# Side-chain edits in a minibinder designed against KdsC

The target was the bacterial 3-deoxy-D-manno-octulosonate 8-phosphate phosphatase KdsC.

Target sequence: MKEIKLIVYDFDGVMTDNHVFVDENGKETVMVNRGDGWGVNMIRALGIRQVIISTEVNPVVEKRANKLKLDVIHGVDDKRITLIKYCEQEGIDLQDVMYIGNDLNDYEAMNVVGVKGVPADAEPEVKKIADWVSRKNGGDGVVRDLARTLSEVASV

Starting binder sequence: QEEEERNEAILRAAMPEVEFEDEAEKEEFRRMFRRIRRNQPAKYFREAIKASKDGDFTALAAASQ

Predicted starting complex, target first:
């Protein structure tokens, strides 16, 4: 019986809805949700470490992570390999990790962790292996919903 | 009661990091934090997630005692 020591978030499709605003100069912006800030800070207050791992190279990932005071590894090629390396470096057992992803490129990383989470609109393949399915779509406050789930089971 | 004082100190430190829309959101955060810390579902995180999925809280209640 082990507590979770790390939660890993994908960025796009979990903390965003995967939409991108593109202007005529090619500048890209994404919409993020205040509820993830609420959720991240609740989970941090519970003593659980958190990191964003993303294939996205756009600096918006790092800027959002910095605002939330999260570790971030972005522009990665292989999320599973990156996850394994990070946990090895930090002395964290993969079975003590929850991974929240939404798409096929999360599938292999999800298969090596102890707890698998997805937003409501995740791809069918990753939803099928999930331990937790958020009531929220990506970008709609998935991390706040995780904190709420913990609160709801605590009320029993 | 050192644990309760520690939890309140953690809560006080966490509140400024959150962008609250109003006092109702602040109070919900406080209430939720206190509930979670009292019942320690973070310590039994896997059991909490499994209970949420299955709707059976028996194992979580036993583990939290």
């Amino acid at each position: 019986m082990k507590e979770i020591k790390l939660i890993v978030y994908d960025f796009d499709g979990v903390m965003t809805d995967n939409h991108v605003f593109v202007d005529e100069n090619g500048k890209e912006t994404v919409m993020v949700n205040r509820g993830d800030g609420w959720g991240v800070n609740m989970i941090r207050a519970l003593g659980i470490r958190q990191v964003i791992i993303s294939t996205e190279v756009n600096p918006v990932v790092e800027k959002r992570a910095n605002k939330l005071k999260l570790d971030v590894i972005h522009g990665v090629d292989d999320k599973r390999i990156t996850l394994i390396k990070y946990c090895e470096q930090e002395g964290i057992d993969l079975q003590d990790v929850m991974y929240i992803g939404n798409d096929l490129n999360d599938y292999e990383a999800m298969n090596v962790v102890g707890v698998k989470g997805v937003p409501a609109d995740a791809e069918p393949e990753v939803k099928k292996i999930a331990d937790w399915v958020s009531r929220k779509n990506g970008g709609d406050g998935v991390v706040r919903d995780l904190a709420r789930t913990l609160s709801e089971v605590a009320s029993v | 009661q050192e644990e309760e004082e520690r939890n309140e100190a953690i809560l006080r430190a966490a509140m400024p990091e959150v962008e609250f829309e109003d006092e109702a959101e602040k109070e919900e955060f406080r209430r939720m934090f206190r509930r979670i810390r009292r019942n320690q579902p973070a310590k039994y995180f896997r059991e909490a997630i499994k209970a949420s999925k299955d709707g059976d809280f028996t194992a979580l209640a036993a583990a939290s005692q």

All structures and binding outcomes described here were computed from models of the complex, not measured.

## 1. Phe57Tyr

Phe57Tyr, in helix 4 of the binder, scored level with the starting design and was not kept. The phenylalanine had rested against target Val153 and Val156, whereas the tyrosine met only Val156. The added hydroxyl appeared tolerable but found no hydrogen-bonding partner on the target.

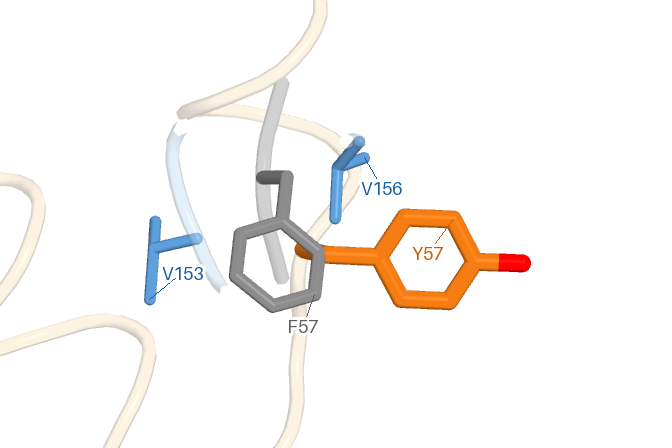
Phe57Tyr beside target Val153 and Val156, with the old side chain in gray, the new one in orange and target residues in blue. In every panel, a dashed line is a polar contact in that particular model; the text counts only contacts that most of the models share.

## 2. Ala42Pro

Ala42Pro, in helix 3, left predicted binding essentially unchanged and was set aside. The alanine had only grazed target Glu3, Ile4, Leu46 and Ile48. The proline ring settled against Glu3, a charged partner that probably offered little hydrophobic burial.

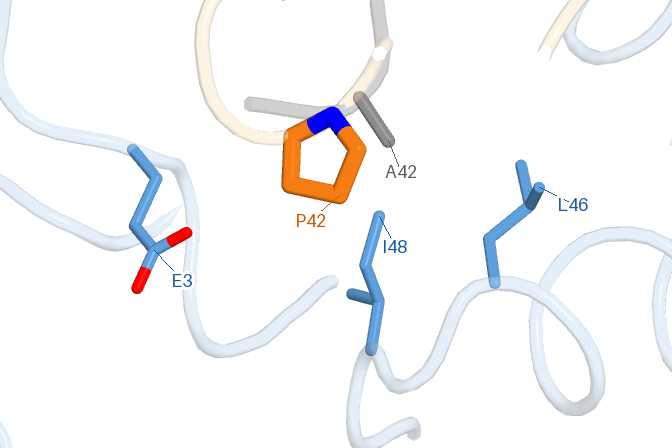
Ala42Pro with target Glu3, Leu46 and Ile48.

## 3. Glu28Tyr

The calculation strongly disfavored Glu28Tyr, in helix 2, and the starting design stood. The glutamate had formed a salt bridge with target Arg148, which a neutral ring could not reproduce. That loss may have contributed, but the variant could not be placed reliably on the target, so its contacts remained unknown.

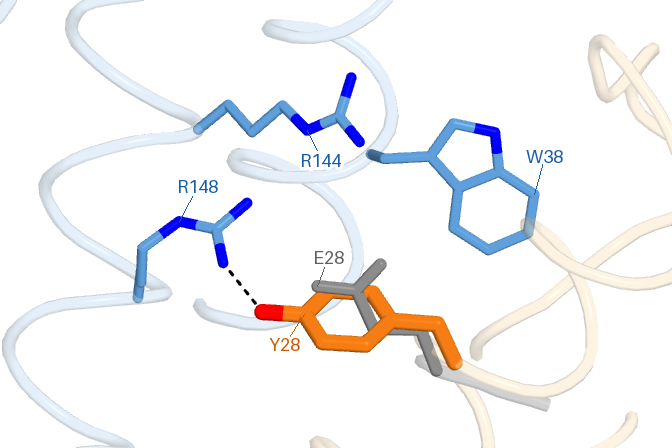
Glu28Tyr with target Trp38, Arg144 and Arg148.

## 4. Pro16Ala/Ile36Leu/Asn39Ala

Pro16Ala/Ile36Leu/Asn39Ala was predicted to improve binding and became the best design so far. Position 16, in helix 1, had no persistent target contact before or after. In helix 2, Leu36 occupied the same largely nonpolar patch as the isoleucine, formed by target Met42, Leu46, Leu150 and Ser151. Ala39 stayed against target Ala154 but gave up the asparagine's hydrogen bond to its backbone.

Elsewhere, binder Ala42 gained a backbone hydrogen bond with target Ile4 and contact with Ile48, while binder Glu17 and Phe33 lost their links to target Asn41 and Leu46, respectively. Alanine and leucine generally suit helices better than the residues they replaced, which may have helped, although no single edit could be credited.

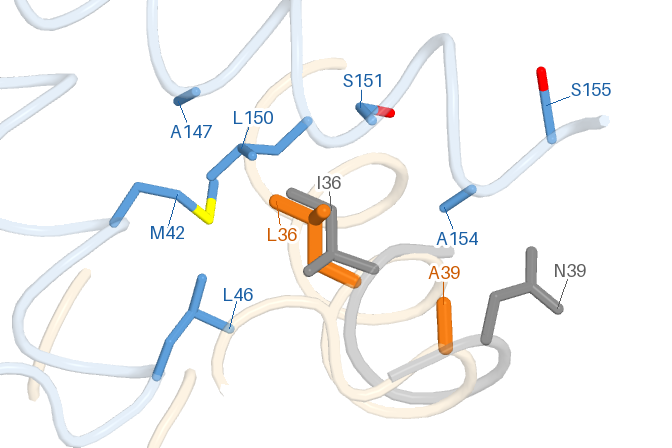
Ile36Leu and Asn39Ala with target Met42, Leu46, Leu150, Ser151 and Ala154.

## 5. Glu28Phe

Glu28Phe scored below the best design so far and was discarded. In that design, the glutamate lay against target Trp38 and paired with both Arg144 and Arg148. The phenylalanine still touched Trp38 and Arg148 but formed neither salt bridge, and binder Phe29 and Tyr44 lost contact with target Asn41 and Met1, respectively. Together with the tyrosine result, this suggested that the arginine-lined site preferred a negative charge to aromatic bulk.

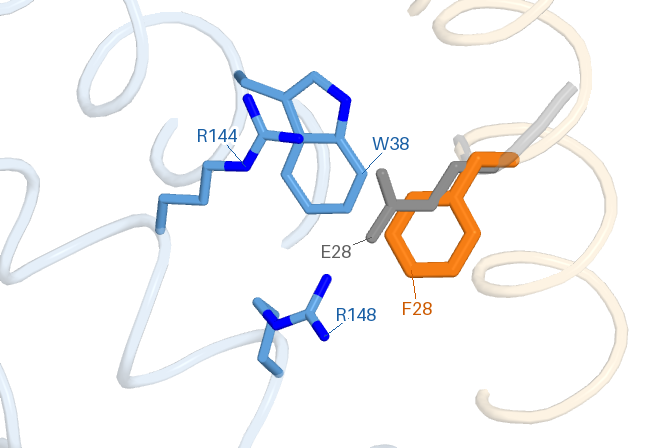
Glu28Phe beside target Trp38, Arg144 and Arg148.

## 6. Pro41Ile

Pro41Ile, in helix 3, was predicted to improve binding greatly and was carried forward. The proline had scarcely reached target Leu46, whereas the isoleucine packed against target Leu150. A branched aliphatic side chain plausibly filled this leucine-lined surface better, and removing the proline may also have freed the backbone. Because the edit was made alone, the gain belonged to this position.

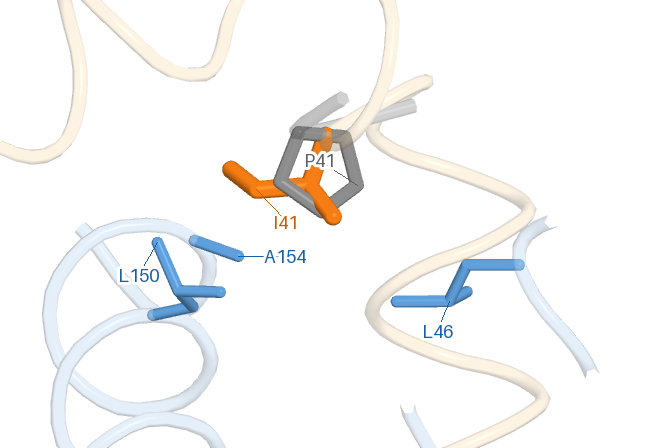
Pro41Ile with target Leu46, Leu150 and Ala154.

## 7. Arg12Gln/Arg35Glu/Phe57Tyr

Arg12Gln/Arg35Glu/Phe57Tyr made no clear difference to predicted binding and was not adopted. Neither residue at position 12 engaged the target steadily. In helix 2, Glu35 preserved the arginine's hydrogen bond to target Ser151, while its packing shifted from Ser151 and Ala154 to Ala154 and Ser155. Tyr57 touched target Val156 in addition to Val153. The uncharged partners of position 35 may explain why a charge reversal was tolerated.

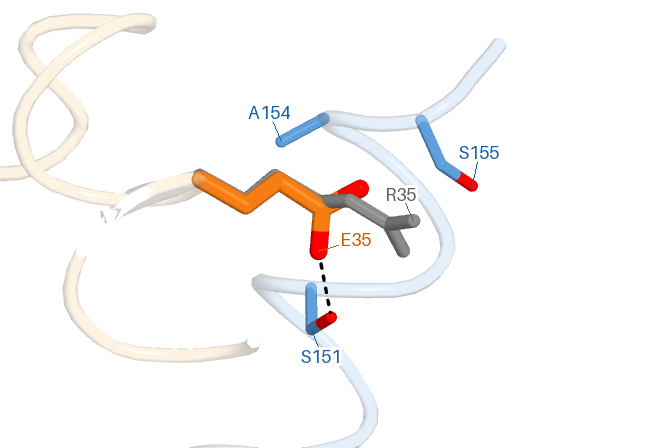
Arg35Glu near target Ser151, Ala154 and Ser155.

## 8. Arg46Gln

The calculation neither favored nor disfavored Arg46Gln, in helix 3, so the arginine stayed. It had formed hydrogen bonds to the target backbone at Met1, Lys2 and Gln95. Glutamine kept the last two, exchanged Met1 for Glu3 and added packing against target Ile4 and Val115. A neutral hydrogen-bond donor therefore seemed as serviceable here as a charged one.

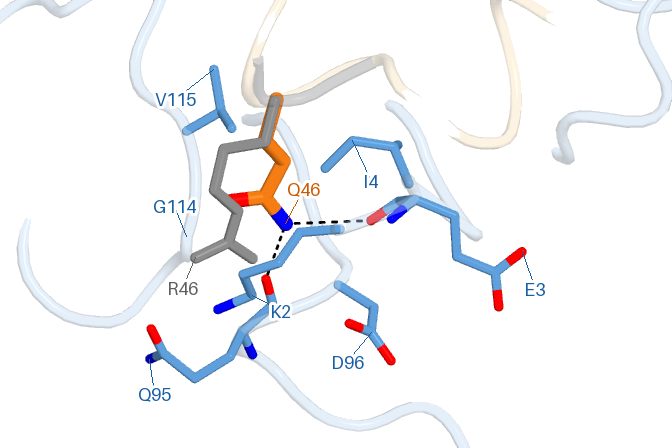
Arg46Gln among target Lys2, Glu3, Ile4, Gln95 and Val115.

## 9. Glu21Lys

Glu21Lys, in the loop between helices 1 and 2, scored on a par with the best design so far and was not retained. The glutamate had formed a salt bridge with target Arg34. The lysine made no lasting contact, and binder Glu19 also lost its backbone hydrogen bond to Arg34. These interactions apparently contributed little, as is often the case for polar contacts that compete with water.

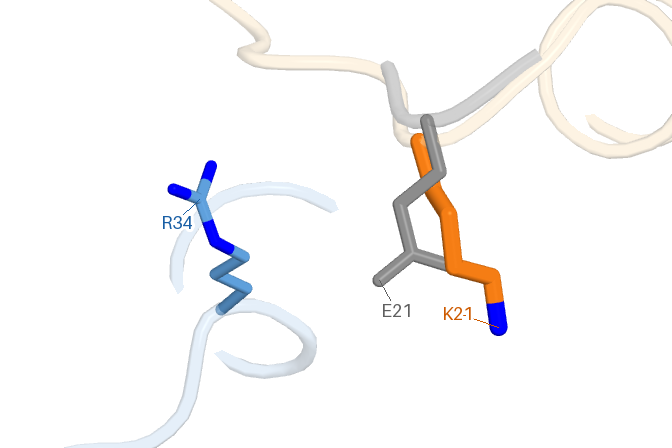
Glu21Lys and target Arg34.

## 10. Leu60Phe

Leu60Phe, in helix 4, was favored by the calculation and entered the best design so far. The leucine had touched only target Val153, while the phenylalanine covered both Val153 and Ala154. Binder Arg46 also traded packing against target Lys2 for a hydrogen bond to its backbone. The broader ring probably helped by burying more nonpolar surface near the end of the target's last helix.

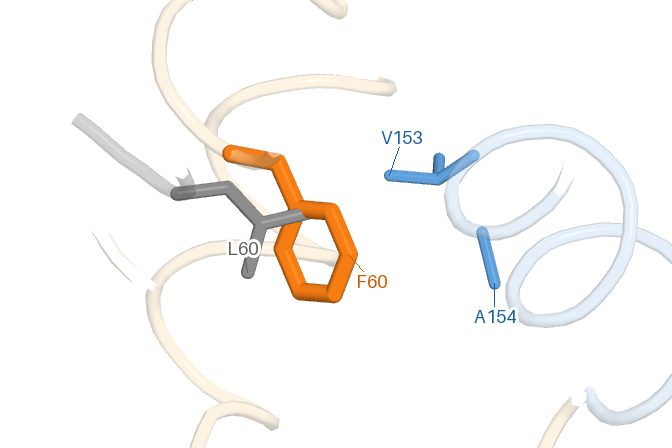
Leu60Phe beside target Val153 and Ala154.

## 11. Glu25Trp/Arg46Lys/Ser52Asn

Predicted binding held steady with Glu25Trp/Arg46Lys/Ser52Asn, and none of these edits was kept. In helix 2, Glu25 had touched target Trp38 and formed a salt bridge with Arg144. The tryptophan spread across Arg34, Trp38 and Arg144, adding a backbone hydrogen bond to Trp38, while binder Glu28 took over the salt bridge.

In helix 3, Lys46 still bonded to the target backbone but lacked the salt bridge that arginine now made with target Asp96. Asn52 rested on target Thr149, which the serine had only brushed. Gains and losses may have cancelled.

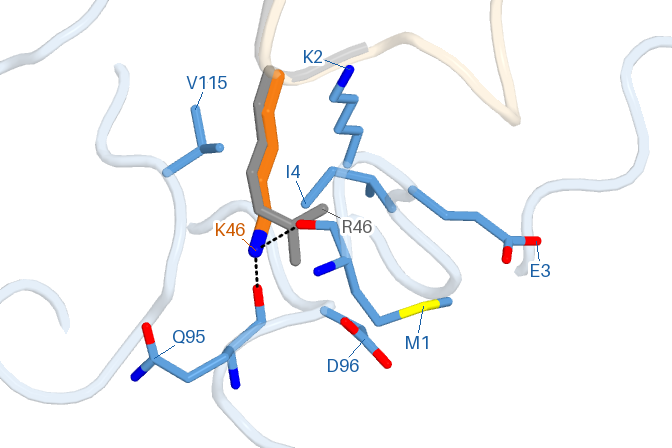
Arg46Lys among target Met1, Lys2, Ile4, Gln95 and Asp96.

## 12. Ala39Met/Ile41Val/Ala51Leu

Ala39Met/Ile41Val/Ala51Leu was predicted to impair binding and was dropped. Met39 made fuller contact with target Ala154, and Leu51, like the alanine, hardly reached target Val153. The shorter Val41 kept target Leu150 but lost Leu46, which the isoleucine by then also touched. Backbone hydrogen bonds between helix 3 and the target's N-terminus were rearranged, with loss of the one joining binder Ala42 to target Ile4. Poorer filling at position 41 was a plausible cause, though it was not tested separately.

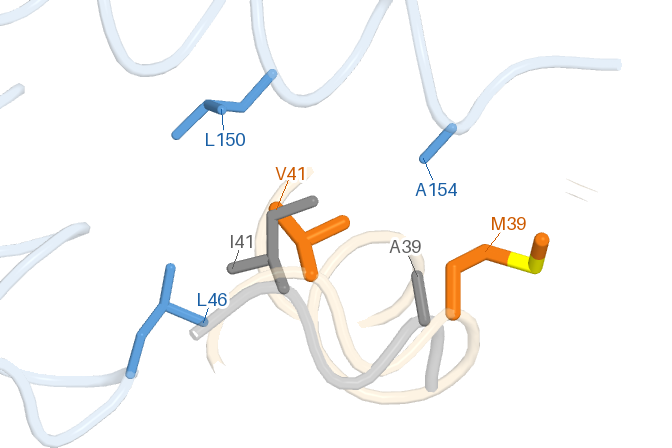
Ile41Val and Ala39Met with target Leu46, Leu150 and Ala154.

## 13. Arg37Met

Arg37Met, in helix 2, was neutral in the calculation and was not taken further. Both side chains leaned on target Leu46. The arginine had presumably used its aliphatic stem for this contact, a role that methionine could fill equally well.

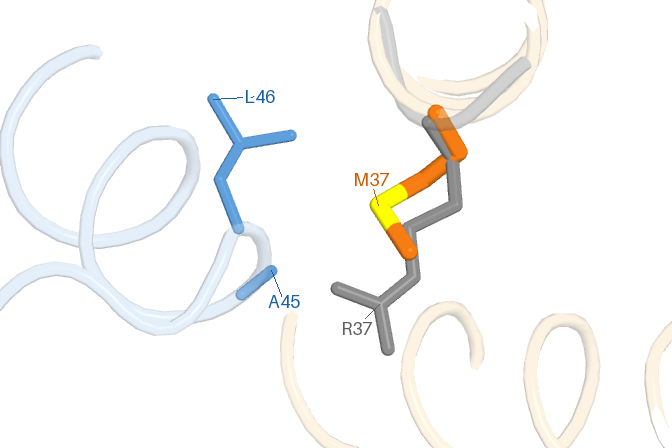
Arg37Met near target Ala45 and Leu46.

## 14. Phe29Ile/Phe33Val/Ile41Thr

Phe29Ile/Phe33Val/Ile41Thr scored far below the best design so far and was rejected. In helix 2, Phe29 had covered target Trp38, Asn41 and Met42, and Phe33 had covered target Met42, Ala45 and Leu46. Binder Ile41 had extended this hydrophobic strip to target Leu150.

No dependable arrangement of the complex emerged for the variant. All three replacements were smaller and β-branched, so both packing and helix stability may have suffered, but their separate effects could not be resolved.

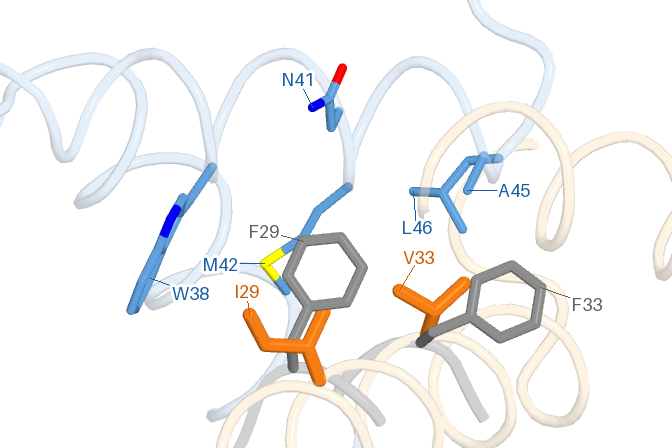
Phe33Val and Phe29Ile with target Trp38, Asn41, Met42, Ala45 and Leu46.

## 15. Phe29Ser/Phe45Leu/Phe57Met

Phe29Ser/Phe45Leu/Phe57Met was predicted to impair binding severely and was discarded. Ser29 touched and hydrogen-bonded to target Trp38 but no longer reached Asn41 or Met42. In helix 3, Phe45 had filled a pocket of target Ile4, Ile7, Ile48, Met98, Leu146 and Leu150, of which leucine reached only Ile4 and Leu150. Met57 preserved the contacts with target Val153 and Val156.

Binder Glu25 and Glu28 also parted from target Trp38, and binder Glu19 from target Lys67. Lost aromatic packing at positions 29 and 45 was the likeliest explanation, although neither edit was isolated.

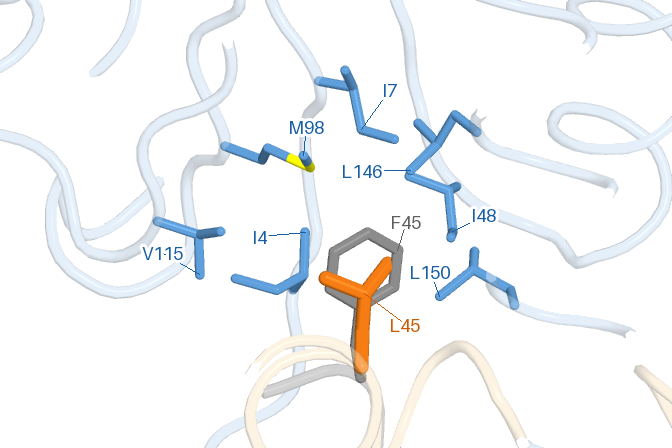
Phe45Leu among target Ile4, Ile7, Ile48, Met98, Leu146 and Leu150.

## 16. Phe20Tyr

The calculation disfavored Phe20Tyr, in the loop after helix 1, and the phenylalanine remained. Both rings lay against target Trp38, and the tyrosine added a hydrogen bond to target Asn41. Binder Ala14 and Glu28 also gained polar contacts. However, binder Glu17 and Val18 lost their packing against target Lys69 and Trp38, respectively, and Glu19 lost its salt bridge with target Lys67. Accommodating the hydroxyl may have shifted the loop at a cost that the new bonds did not repay.

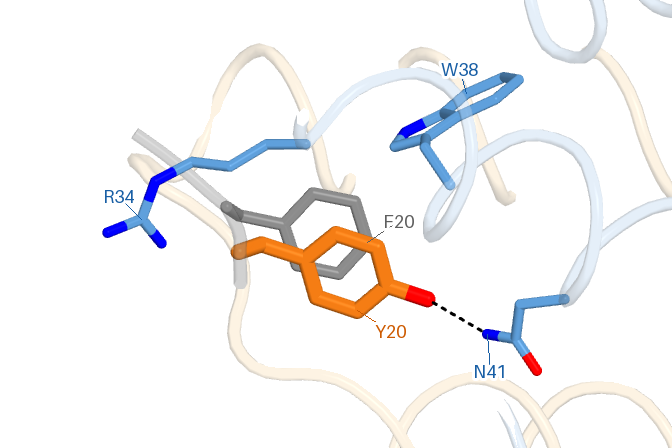
Phe20Tyr with target Arg34, Trp38 and Asn41.

## 17. Ala42Pro

Ala42Pro, now made in the best design so far, again left predicted binding about the same and was not kept. Proline preserved the backbone hydrogen bond with target Ile4 and the contact with Ile48, and also reached Leu46. Binder Arg37 gained a hydrogen bond to the backbone of that leucine while binder Ile41 lost contact with it, suggesting an even exchange.

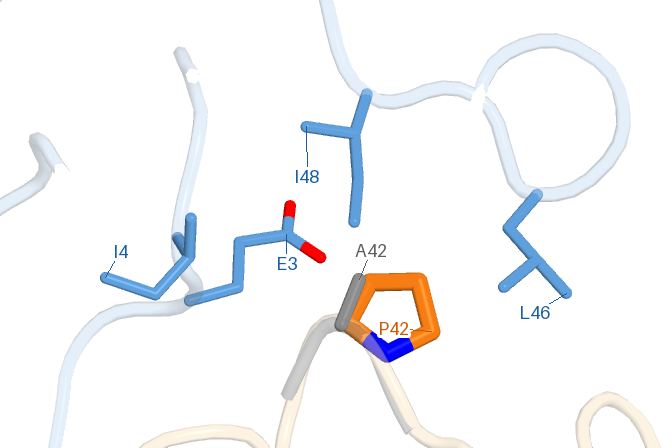
Ala42Pro beside target Glu3, Ile4, Leu46 and Ile48.

## 18. Phe57Tyr

Phe57Tyr, repeated with Phe60 now nearby in the binder, scored level with the best design so far and was set aside. Either ring lay against target Val153 and Val156. Binder Lys53 gained a hydrogen bond to the backbone of target Ala130 without evident benefit, and position 57 once more seemed indifferent to the hydroxyl.

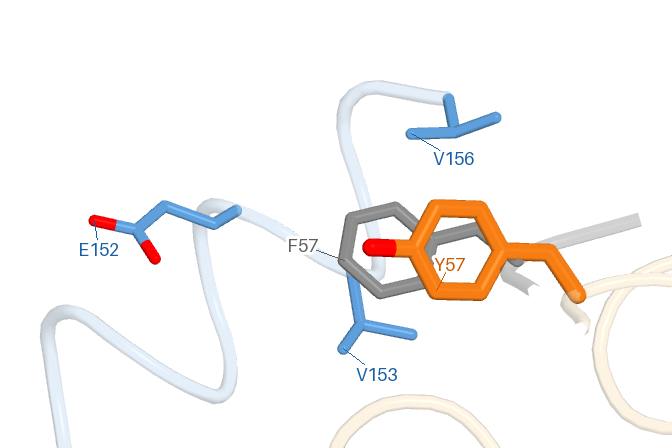
Phe57Tyr with target Glu152, Val153 and Val156.

## 19. Ser64Arg

Ser64Arg, near the binder's C-terminus in helix 4, had no appreciable effect on predicted binding and was not adopted. Neither side chain held a stable contact with the target, so the position probably lay outside the interface. Binder Ala48 lost its contact with target Val153 at no apparent cost.

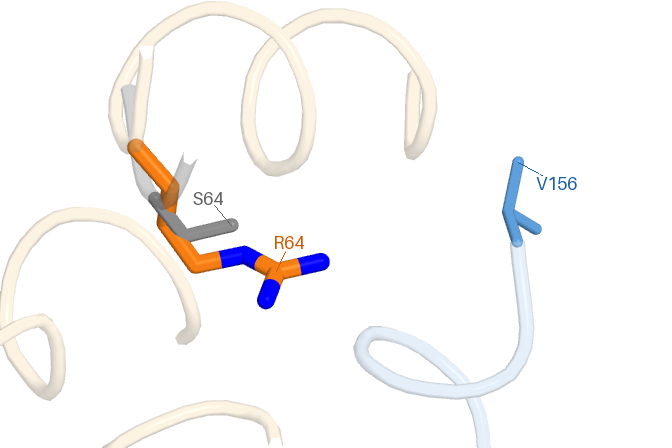
Ser64Arg and target Val156.

## What the predictions favored

The best design overall carried Pro16Ala/Ile36Leu/Asn39Ala/Pro41Ile/Leu60Phe. It scored far above the starting design, and its interface was predicted with confidence.

Final binder sequence: QEEEERNEAILRAAMAEVEFEDEAEKEEFRRMFRRLRRAQIAKYFREAIKASKDGDFTAFAAASQ

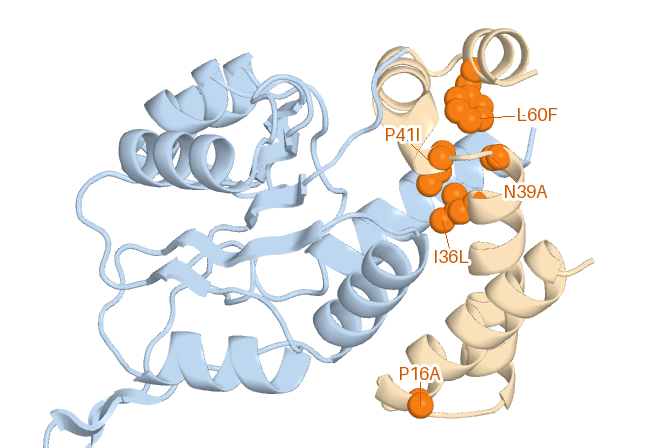
The whole final complex, with the target in pale blue, the binder in pale orange and the side chains that differ from the start as orange spheres.

The predictions favored a binder with an extended, well-filled hydrophobic face. On helix 2, Phe29, Met32, Phe33 and Leu36 covered the target surface formed by Trp38, Met42, Leu46 and Leu150, while Phe45 on helix 3 occupied the neighboring pocket. The gains traceable to single edits came from larger nonpolar side chains: isoleucine at 41 against target Leu46 and Leu150, and phenylalanine at 60 against target Val153 and Ala154.

Around this core, the calculation preferred glutamate at 28, facing target Arg148, and phenylalanine at 20, against target Trp38. Position 46 accepted each long hydrogen-bond donor tried, and positions 21, 37, 42, 57 and 64 tolerated their single edits without gain.

The changes to avoid, according to the predictions, were aromatic residues at 28, a ring hydroxyl at 20 and smaller side chains at 29, 33, 41 and 45, although the evidence against smaller side chains came only from combined edits.